A helical surface that mixes exposed hydrocarbon with amides and charged groups poses a double problem: a binder must cover the greasy side chains without burying polar ones unpartnered. Such was this site on alpha-hemoglobin-stabilizing protein from baleen whales (Mysticeti).

Target sequence: MALLQTNKDLIATGIKEFNILLNQQVFSDPAVPEEAMVTVVNDWVNFYINYYRQQMVGEQQEQHEAVQELRQQLDTVCLFPGQI

Starting minibinder: SSPAARAARQGKLKVILEQFRKFIEGRARIAERSGSPELKAIVAEAKDAHARAKALVDNMATSPPEVEEVIKQLLLKPGGLVLEFDFVEDQLN

Structure prediction before any mutation:
Amino acid sequence: MALLQTNKDLIATGIKEFNILLNQQVFSDPAVPEEAMVTVVNDWVNFYINYYRQQMVGEQQEQHEAVQELRQQLDTVCLFPGQI
Amino acid sequence: SSPAARAARQGKLKVILEQFRKFIEGRARIAERSGSPELKAIVAEAKDAHARAKALVDNMATSPPEVEEVIKQLLLKPGGLVLEFDFVEDQLN
Repeated sequence: MALLQTNKDLIATGIKEFNILLNQQVFSDPAVPEEAMVTVVNDWVNFYINYYRQQMVGEQQEQHEAVQELRQQLDTVCLFPGQI
Repeated sequence: SSPAARAARQGKLKVILEQFRKFIEGRARIAERSGSPELKAIVAEAKDAHARAKALVDNMATSPPEVEEVIKQLLLKPGGLVLEFDFVEDQLN
């Protein structure tokens, strides 16, 4: 059974949802005020970290592998040139 | 986009960065208490990613508009590293 793929899909969903929140709340809707960002970030970090952590399945090694894959993807983002 | 719209987005991003700073600082205190080199390394990477994103946000007014997409991508890293921190901490317990 592909428990590693299930855990990777959960993490990817959480990352996609953060991107959606950023696009909607910061970049697309000028009516959303600055102070709303406190709630948006707190809800995302607390809700998604808790939710997706609790949904991960399988042995600890399989969960760890999914988290290592996430780290590699995040490190790739940081390989872009420095300042613009 | 207009300078006023960009300034509004910059303000929102500054608040987001301050919230991530607080989350990272909380994990830094946990890592120091635990003594775990792995937790400390995750915190160091999160601080670095946050600092890089903050530098881009602070300079948005004089930057090409493409920088905003880079900022979106960089903001994924503090969030993902907080997730990684919490999973690694669970493994140590």

The 93-residue binder laid its first helix across the target's V26, F27, M37 and V41, while its third helix reached from F27 past F18 to I49 and R71. Every structure and outcome here came from computational prediction and assessment of the interface, and none was measured. Each mutant was made from, and compared with, the best design so far, called the incumbent.

## Mutant 1: positions 48 and 50

The binder's second helix received D to E at position 48 and H to Y at position 50. Neither original residue had a steady target contact. Following these replacements, predicted binding was reduced.

The new side chains also stayed off the target. Elsewhere, binder K12 lost its backbone hydrogen bond to target D29 and its contact with E34, while binder L75 gained target F18. Any effect was presumably indirect.

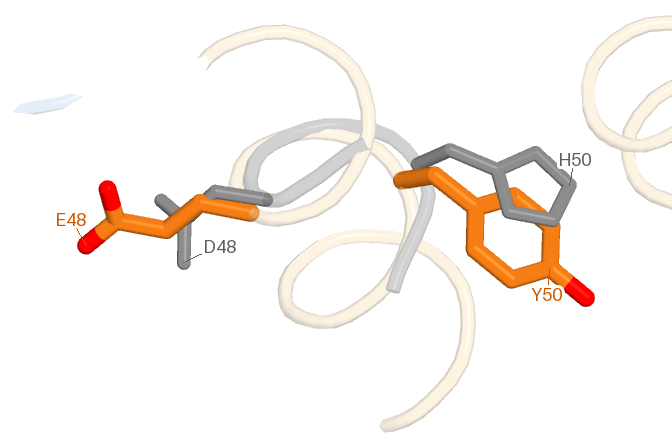
D to E at position 48 and H to Y at position 50, with old side chains gray and new ones orange; target residues, blue in other close-ups, are too distant to appear. The close-ups each come from a single predicted structure, whose polar contacts are dashed; some don't hold up in repeat predictions, and the text doesn't count them.

## Mutant 2: position 61

A to L at position 61 enlarged a binder loop residue that lay clear of the target. According to the prediction, this mutant bound far worse than the incumbent.

No reliable complex emerged. Target contacts did not explain this, though the larger side chain may have disturbed the binder's own fold.

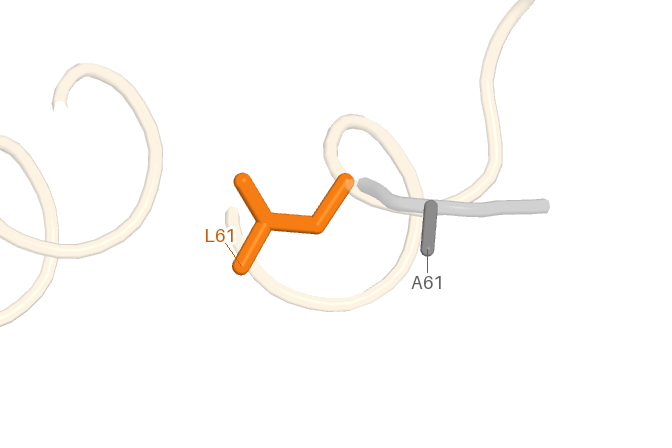
A to L at position 61, overlaid on the earlier pose, with no target residue near enough to draw.

## Mutant 3: position 75

L to A at position 75 shortened a third-helix side chain that rested against target L22. The result was a far looser predicted binder than the incumbent.

Its placement on the target became uncertain. Alanine's lone methyl group probably could not fill the space that leucine had occupied.

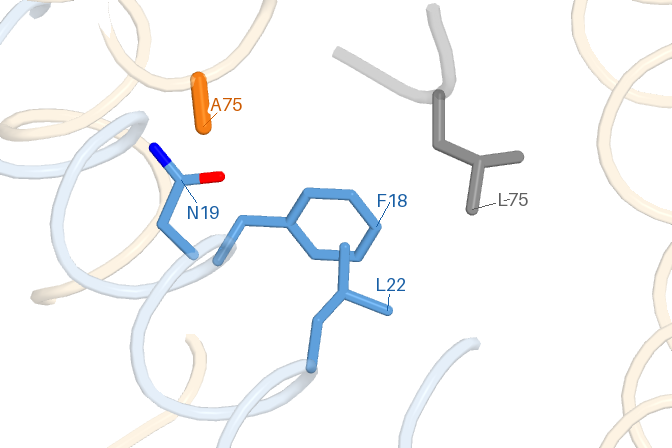
L to A at position 75, overlaid on the earlier pose, near target F18, N19 and L22.

## Mutant 4: positions 79 and 81

G to F at position 79 accompanied L to N at position 81, both in the third helix. The glycine had grazed target W44, and the leucine had lain against R71. Following these replacements, computed binding fell sharply.

The new ring met target G14, I15, F18, V45 and Y48, the asparagine found no steady partner, and the binder shifted. The ring may have acted as a wedge, or the leucine may have been missed. Either way, added contacts did not guarantee a better prediction.

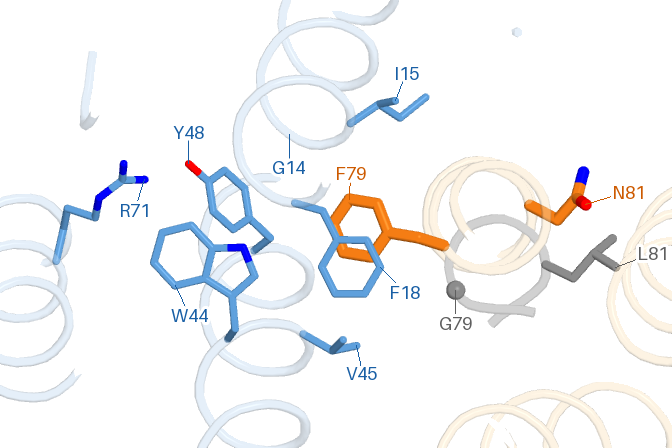
G to F at position 79 and L to N at position 81, with target residues including F18, W44, Y48 and R71.

## Mutant 5: position 72

K to L at position 72 removed a third-helix lysine that hydrogen-bonded to target N23 and leaned on F27. According to the prediction, the mutant bound worse than the incumbent.

Leucine kept F27 and added L22 but could not form the hydrogen bond. Lysine probably suited this boundary because it offered both a hydrocarbon stem and a polar tip.

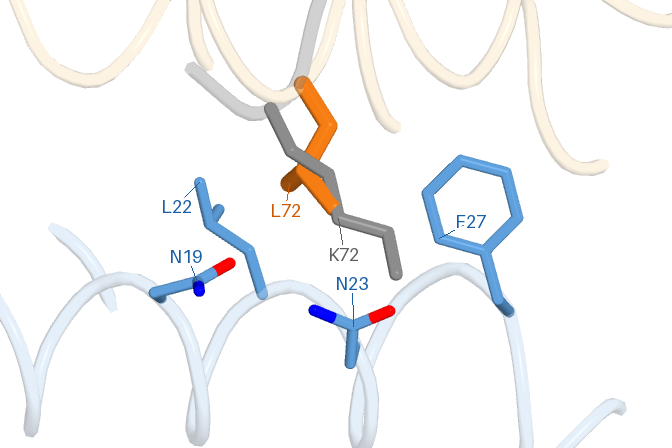
K to L at position 72, beside target N19, L22, N23 and F27.

## Mutant 6: positions 68 and 84

E to D at position 68 and E to D at position 84 shortened acids in the third helix. Binder E68 had touched target F27, while E84 had touched V67 and formed a salt bridge with R71. The resulting design was a much looser binder in the model.

No dependable pose was found. Aspartate preserves charge but has less reach and favors helices less, which could have mattered at either position.

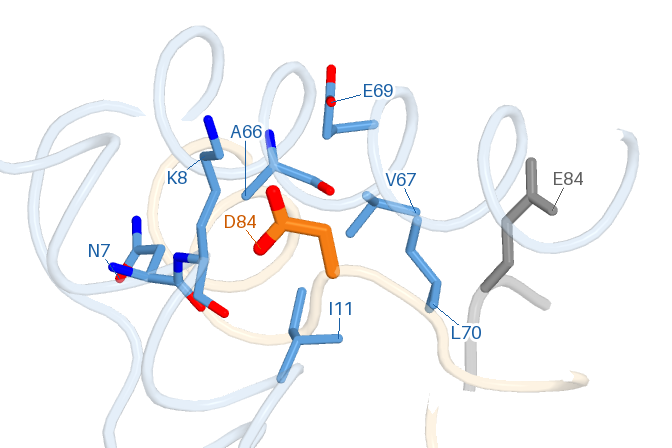
E to D at position 84, overlaid on the earlier pose, with target residues including N7, I11 and V67.

## Mutant 7: position 77

K to E at position 77 reversed a third-helix charge. The lysine had formed a salt bridge with target D75 and touched C78. Following this replacement, predicted binding was greatly enhanced, and the mutant displaced the starting design as incumbent.

Glutamate made no steady target contact, but the pose moved. Binder F87 gained target L10 and a backbone hydrogen bond to Y52, and binder D90 also settled against Y52. Binder E84 left target V67 and R71. Trading attraction to D75 for likely repulsion may have steered the helix into a better seat, even at the cost of salt bridges.

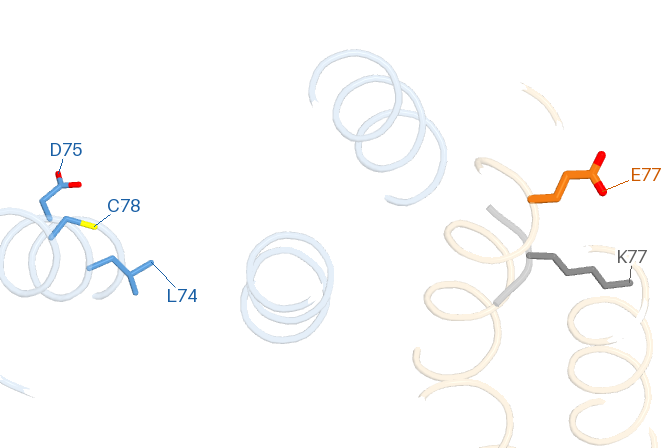
K to E at position 77, with target L74, D75 and C78.

## Mutant 8: positions 76 and 82

L to I at position 76 came with Y in place of V at position 82. In the new incumbent, binder L76 contacted target I15, F18 and N19, while V82 brushed V45. According to the prediction, the mutant bound far worse.

Isoleucine retained only I15, tyrosine merely skimmed I49, and binder Q19 lost a hydrogen bond to target N42. Isoleucine's branch near the backbone may have fitted poorly, although the bulky tyrosine could also have been responsible.

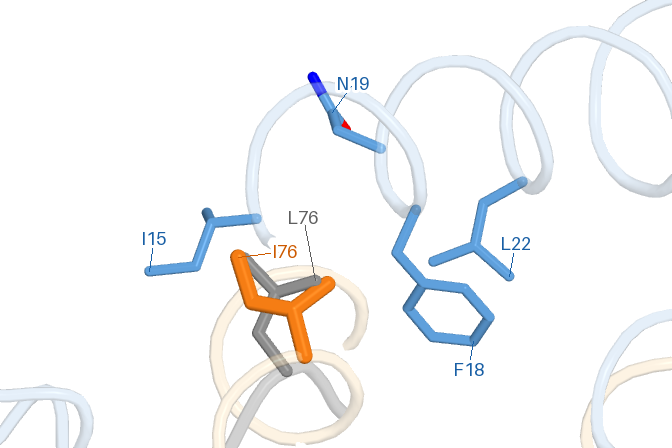
L to I at position 76, with the old binder overlaid on the new pose, near target I15, F18, N19 and L22.

## Mutant 9: positions 16 and 91

I to L at position 16 was paired with Q to E at position 91. The first-helix isoleucine had sat against target M37 and V41, and the glutamine, near the binder's end, against L3. This gave a far looser predicted binder than the incumbent.

The complex could not be modelled with confidence. Either the altered branching or the new charge might have been the cause.

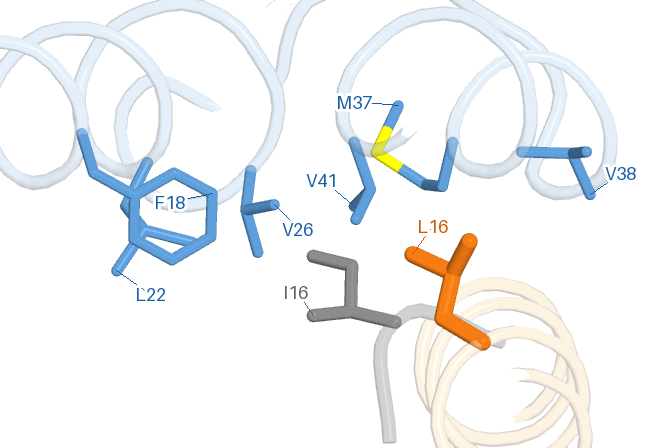
I to L at position 16, overlaid on the earlier pose, with target residues including F18, M37 and V41.

## Mutant 10: positions 20 and 76

F to I at position 20 was combined with L to F at position 76. Both originals touched target F18, with binder F20 also meeting V41 and binder L76 meeting I15 and N19. Following these replacements, predicted binding dropped steeply.

No convincing arrangement emerged. Moving a ring from one helix to the other may have left both a gap and a clash around F18, but the effects were not separated.

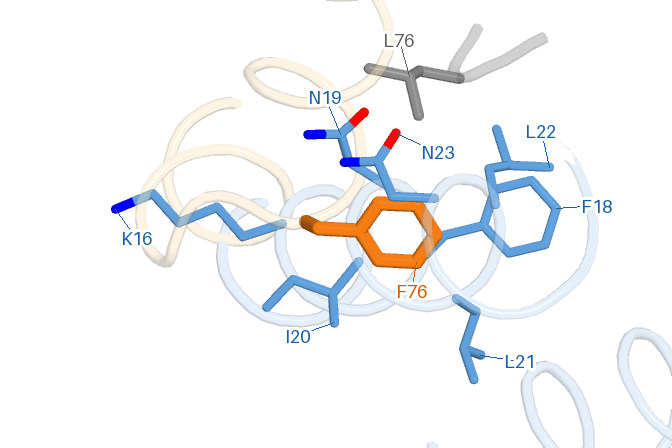
L to F at position 76, overlaid on the earlier pose, with target residues including F18, N19 and L22.

## Mutant 11: positions 16 and 84

I to L at position 16 returned, now with E to Q at position 84. Binder I16 had contacted target M37 and V41, while E84 only grazed I11. According to the prediction, the mutant bound much worse than the incumbent.

Leucine kept V41 but exchanged M37 for F18, and glutamine settled against I11. Suspicion fell on the leucine, which it shared with mutant 9, though it had not been isolated.

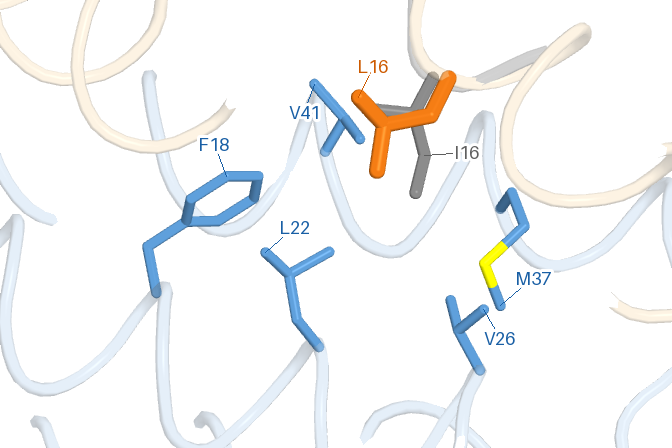
I to L at position 16, among target F18, L22, V26, M37 and V41.

## Mutant 12: position 13

L to A at position 13 trimmed a first-helix residue that covered target V26 and F27. The result was a far looser computed binder than the incumbent.

Alanine scarcely reached V26. Binder M60 and L75 picked up contact with target F27, but apparently could not replace leucine's coverage of this greasy patch.

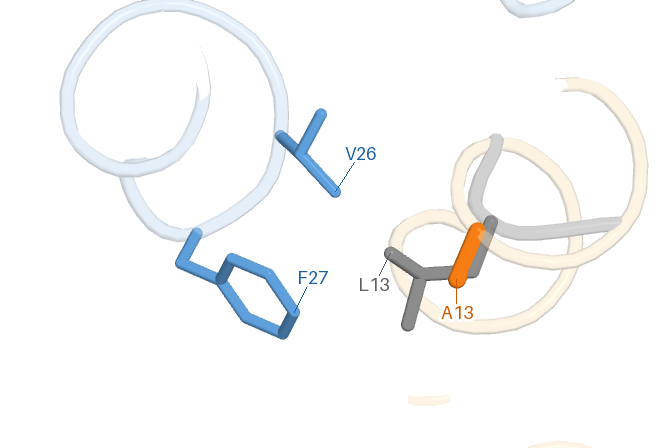
L to A at position 13, beside target V26 and F27.

## Mutant 13: positions 15 and 16

V to A at position 15 joined I to L at position 16. Binder V15 had touched target E34 and M37, and I16 had touched M37 and V41. Following these replacements, modelled binding was greatly reduced.

No trustworthy pose remained. Changing both neighbors might have loosened the hold on M37, or one replacement alone might have sufficed.

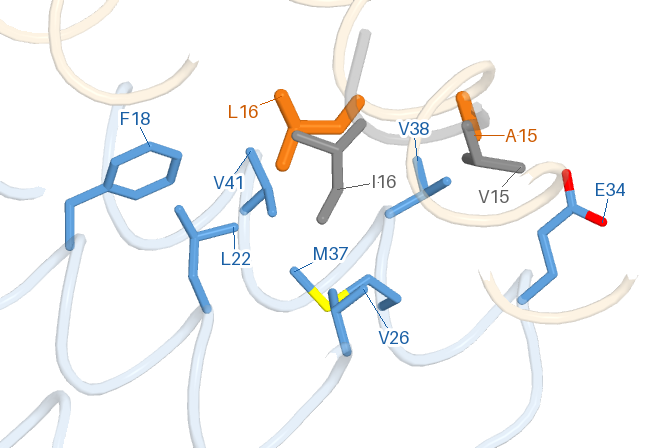
V to A at position 15 and I to L at position 16, with target residues including E34, M37 and V41.

## Mutant 14: position 15

V to A at position 15 was next made alone, shrinking the side chain beside target E34 and M37. According to the prediction, it bound about as well as the incumbent, which stayed in place.

Alanine kept M37 and lost E34, while binder E38 and Q91 gained target M1. This tolerance pointed to leucine at position 16 as the likely liability in mutant 13, consistent with mutants 9 and 11.

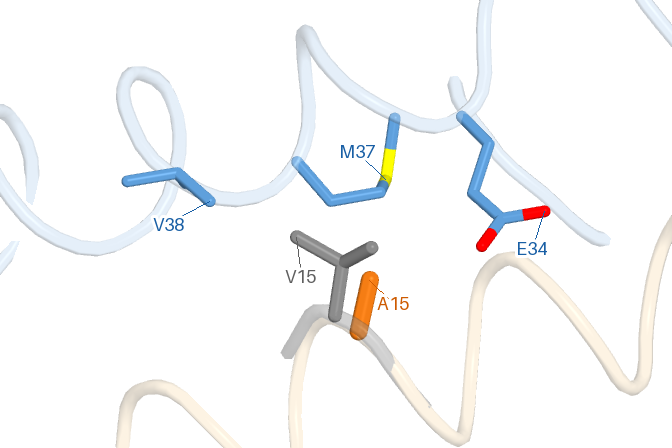
V to A at position 15, near target E34, M37 and V38.

## Mutant 15: positions 78 and 87

The third helix received P to I at position 78 and F to I at position 87. The proline had no steady target contact, whereas the phenylalanine touched target N7, L10, I11 and Y52. The result was a tighter predicted binder, and both replacements were carried into a new incumbent.

Binder I78 stayed off the target, and I87 kept N7, I11 and Y52 but lost L10 and the backbone hydrogen bond to Y52. Binder K72 gained target L22 and a hydrogen bond to N19, while binder D90 lost its salt bridge with target R53. Removing proline may have steadied the helix, or I87 may have fitted more comfortably; neither could be credited alone.

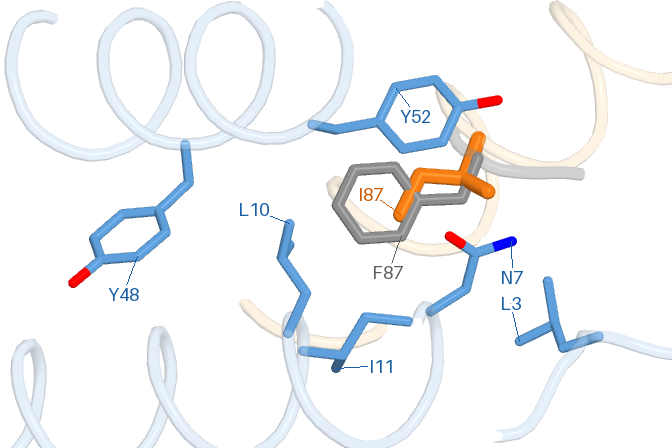
F to I at position 87, with target residues including N7, L10, I11 and Y52.

## Mutant 16: position 15

V to K at position 15 put a positive charge where valine touched target E34 and M37. Following this replacement, predicted binding was essentially unaltered, and the incumbent was retained.

Lysine touched the same residues without forming a salt bridge to E34. Its tolerance, like alanine's, suggested a forgiving position at the interface's edge.

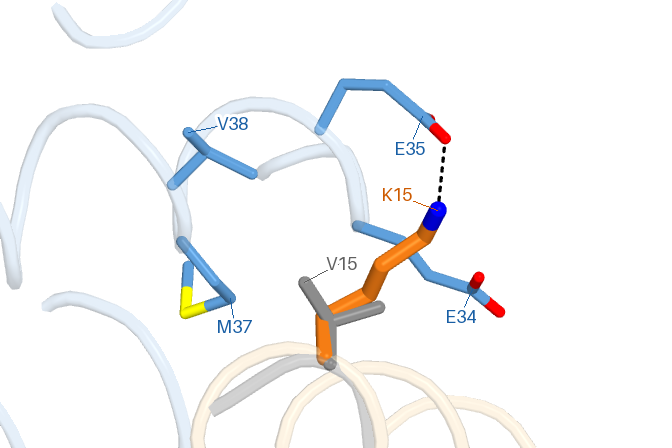
V to K at position 15, near target E34, E35, M37 and V38.

## What the target favored

The best design was mutant 15, carrying K to E at position 77, P to I at position 78 and F to I at position 87. Its interface was modelled confidently, and its predicted binding was far better than that of the starting design.

Final minibinder: SSPAARAARQGKLKVILEQFRKFIEGRARIAERSGSPELKAIVAEAKDAHARAKALVDNMATSPPEVEEVIKQLLLEIGGLVLEFDIVEDQLN

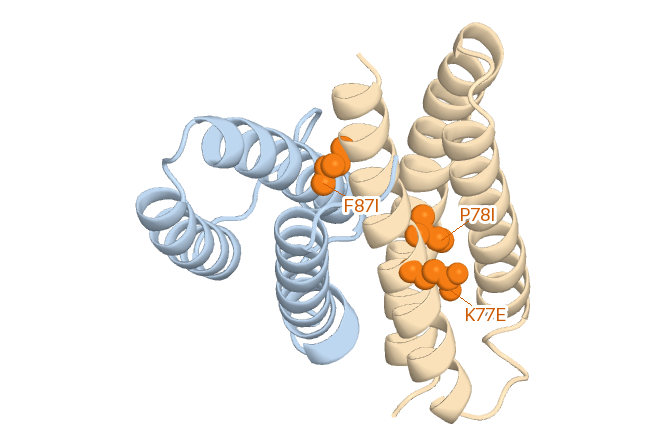
The final complex, with the target pale blue, the binder pale orange and side chains that differ from the start as orange spheres.

The predictions favored well-fitted nonpolar side chains along the target's helices: binder L13 against target V26, L75 against L22 and, on less direct evidence, I16 against M37 and V41. Binder F20 and L76 flanked target F18, and I87 lay against I11 and Y52, though these were changed only in pairs.

At the polar margins, the predictions favored lysine at position 72, able to reach target N19 and N23, and glutamate over lysine at position 77. Binder K12, never replaced, hydrogen-bonded to the target backbone at Q25, D29 and V32. Position 15 accepted small or charged side chains.

The predictions argued against alanine at positions 13 and 75, leucine at 61, 72 and probably 16, and assuming that an added ring or a preserved salt bridge must help.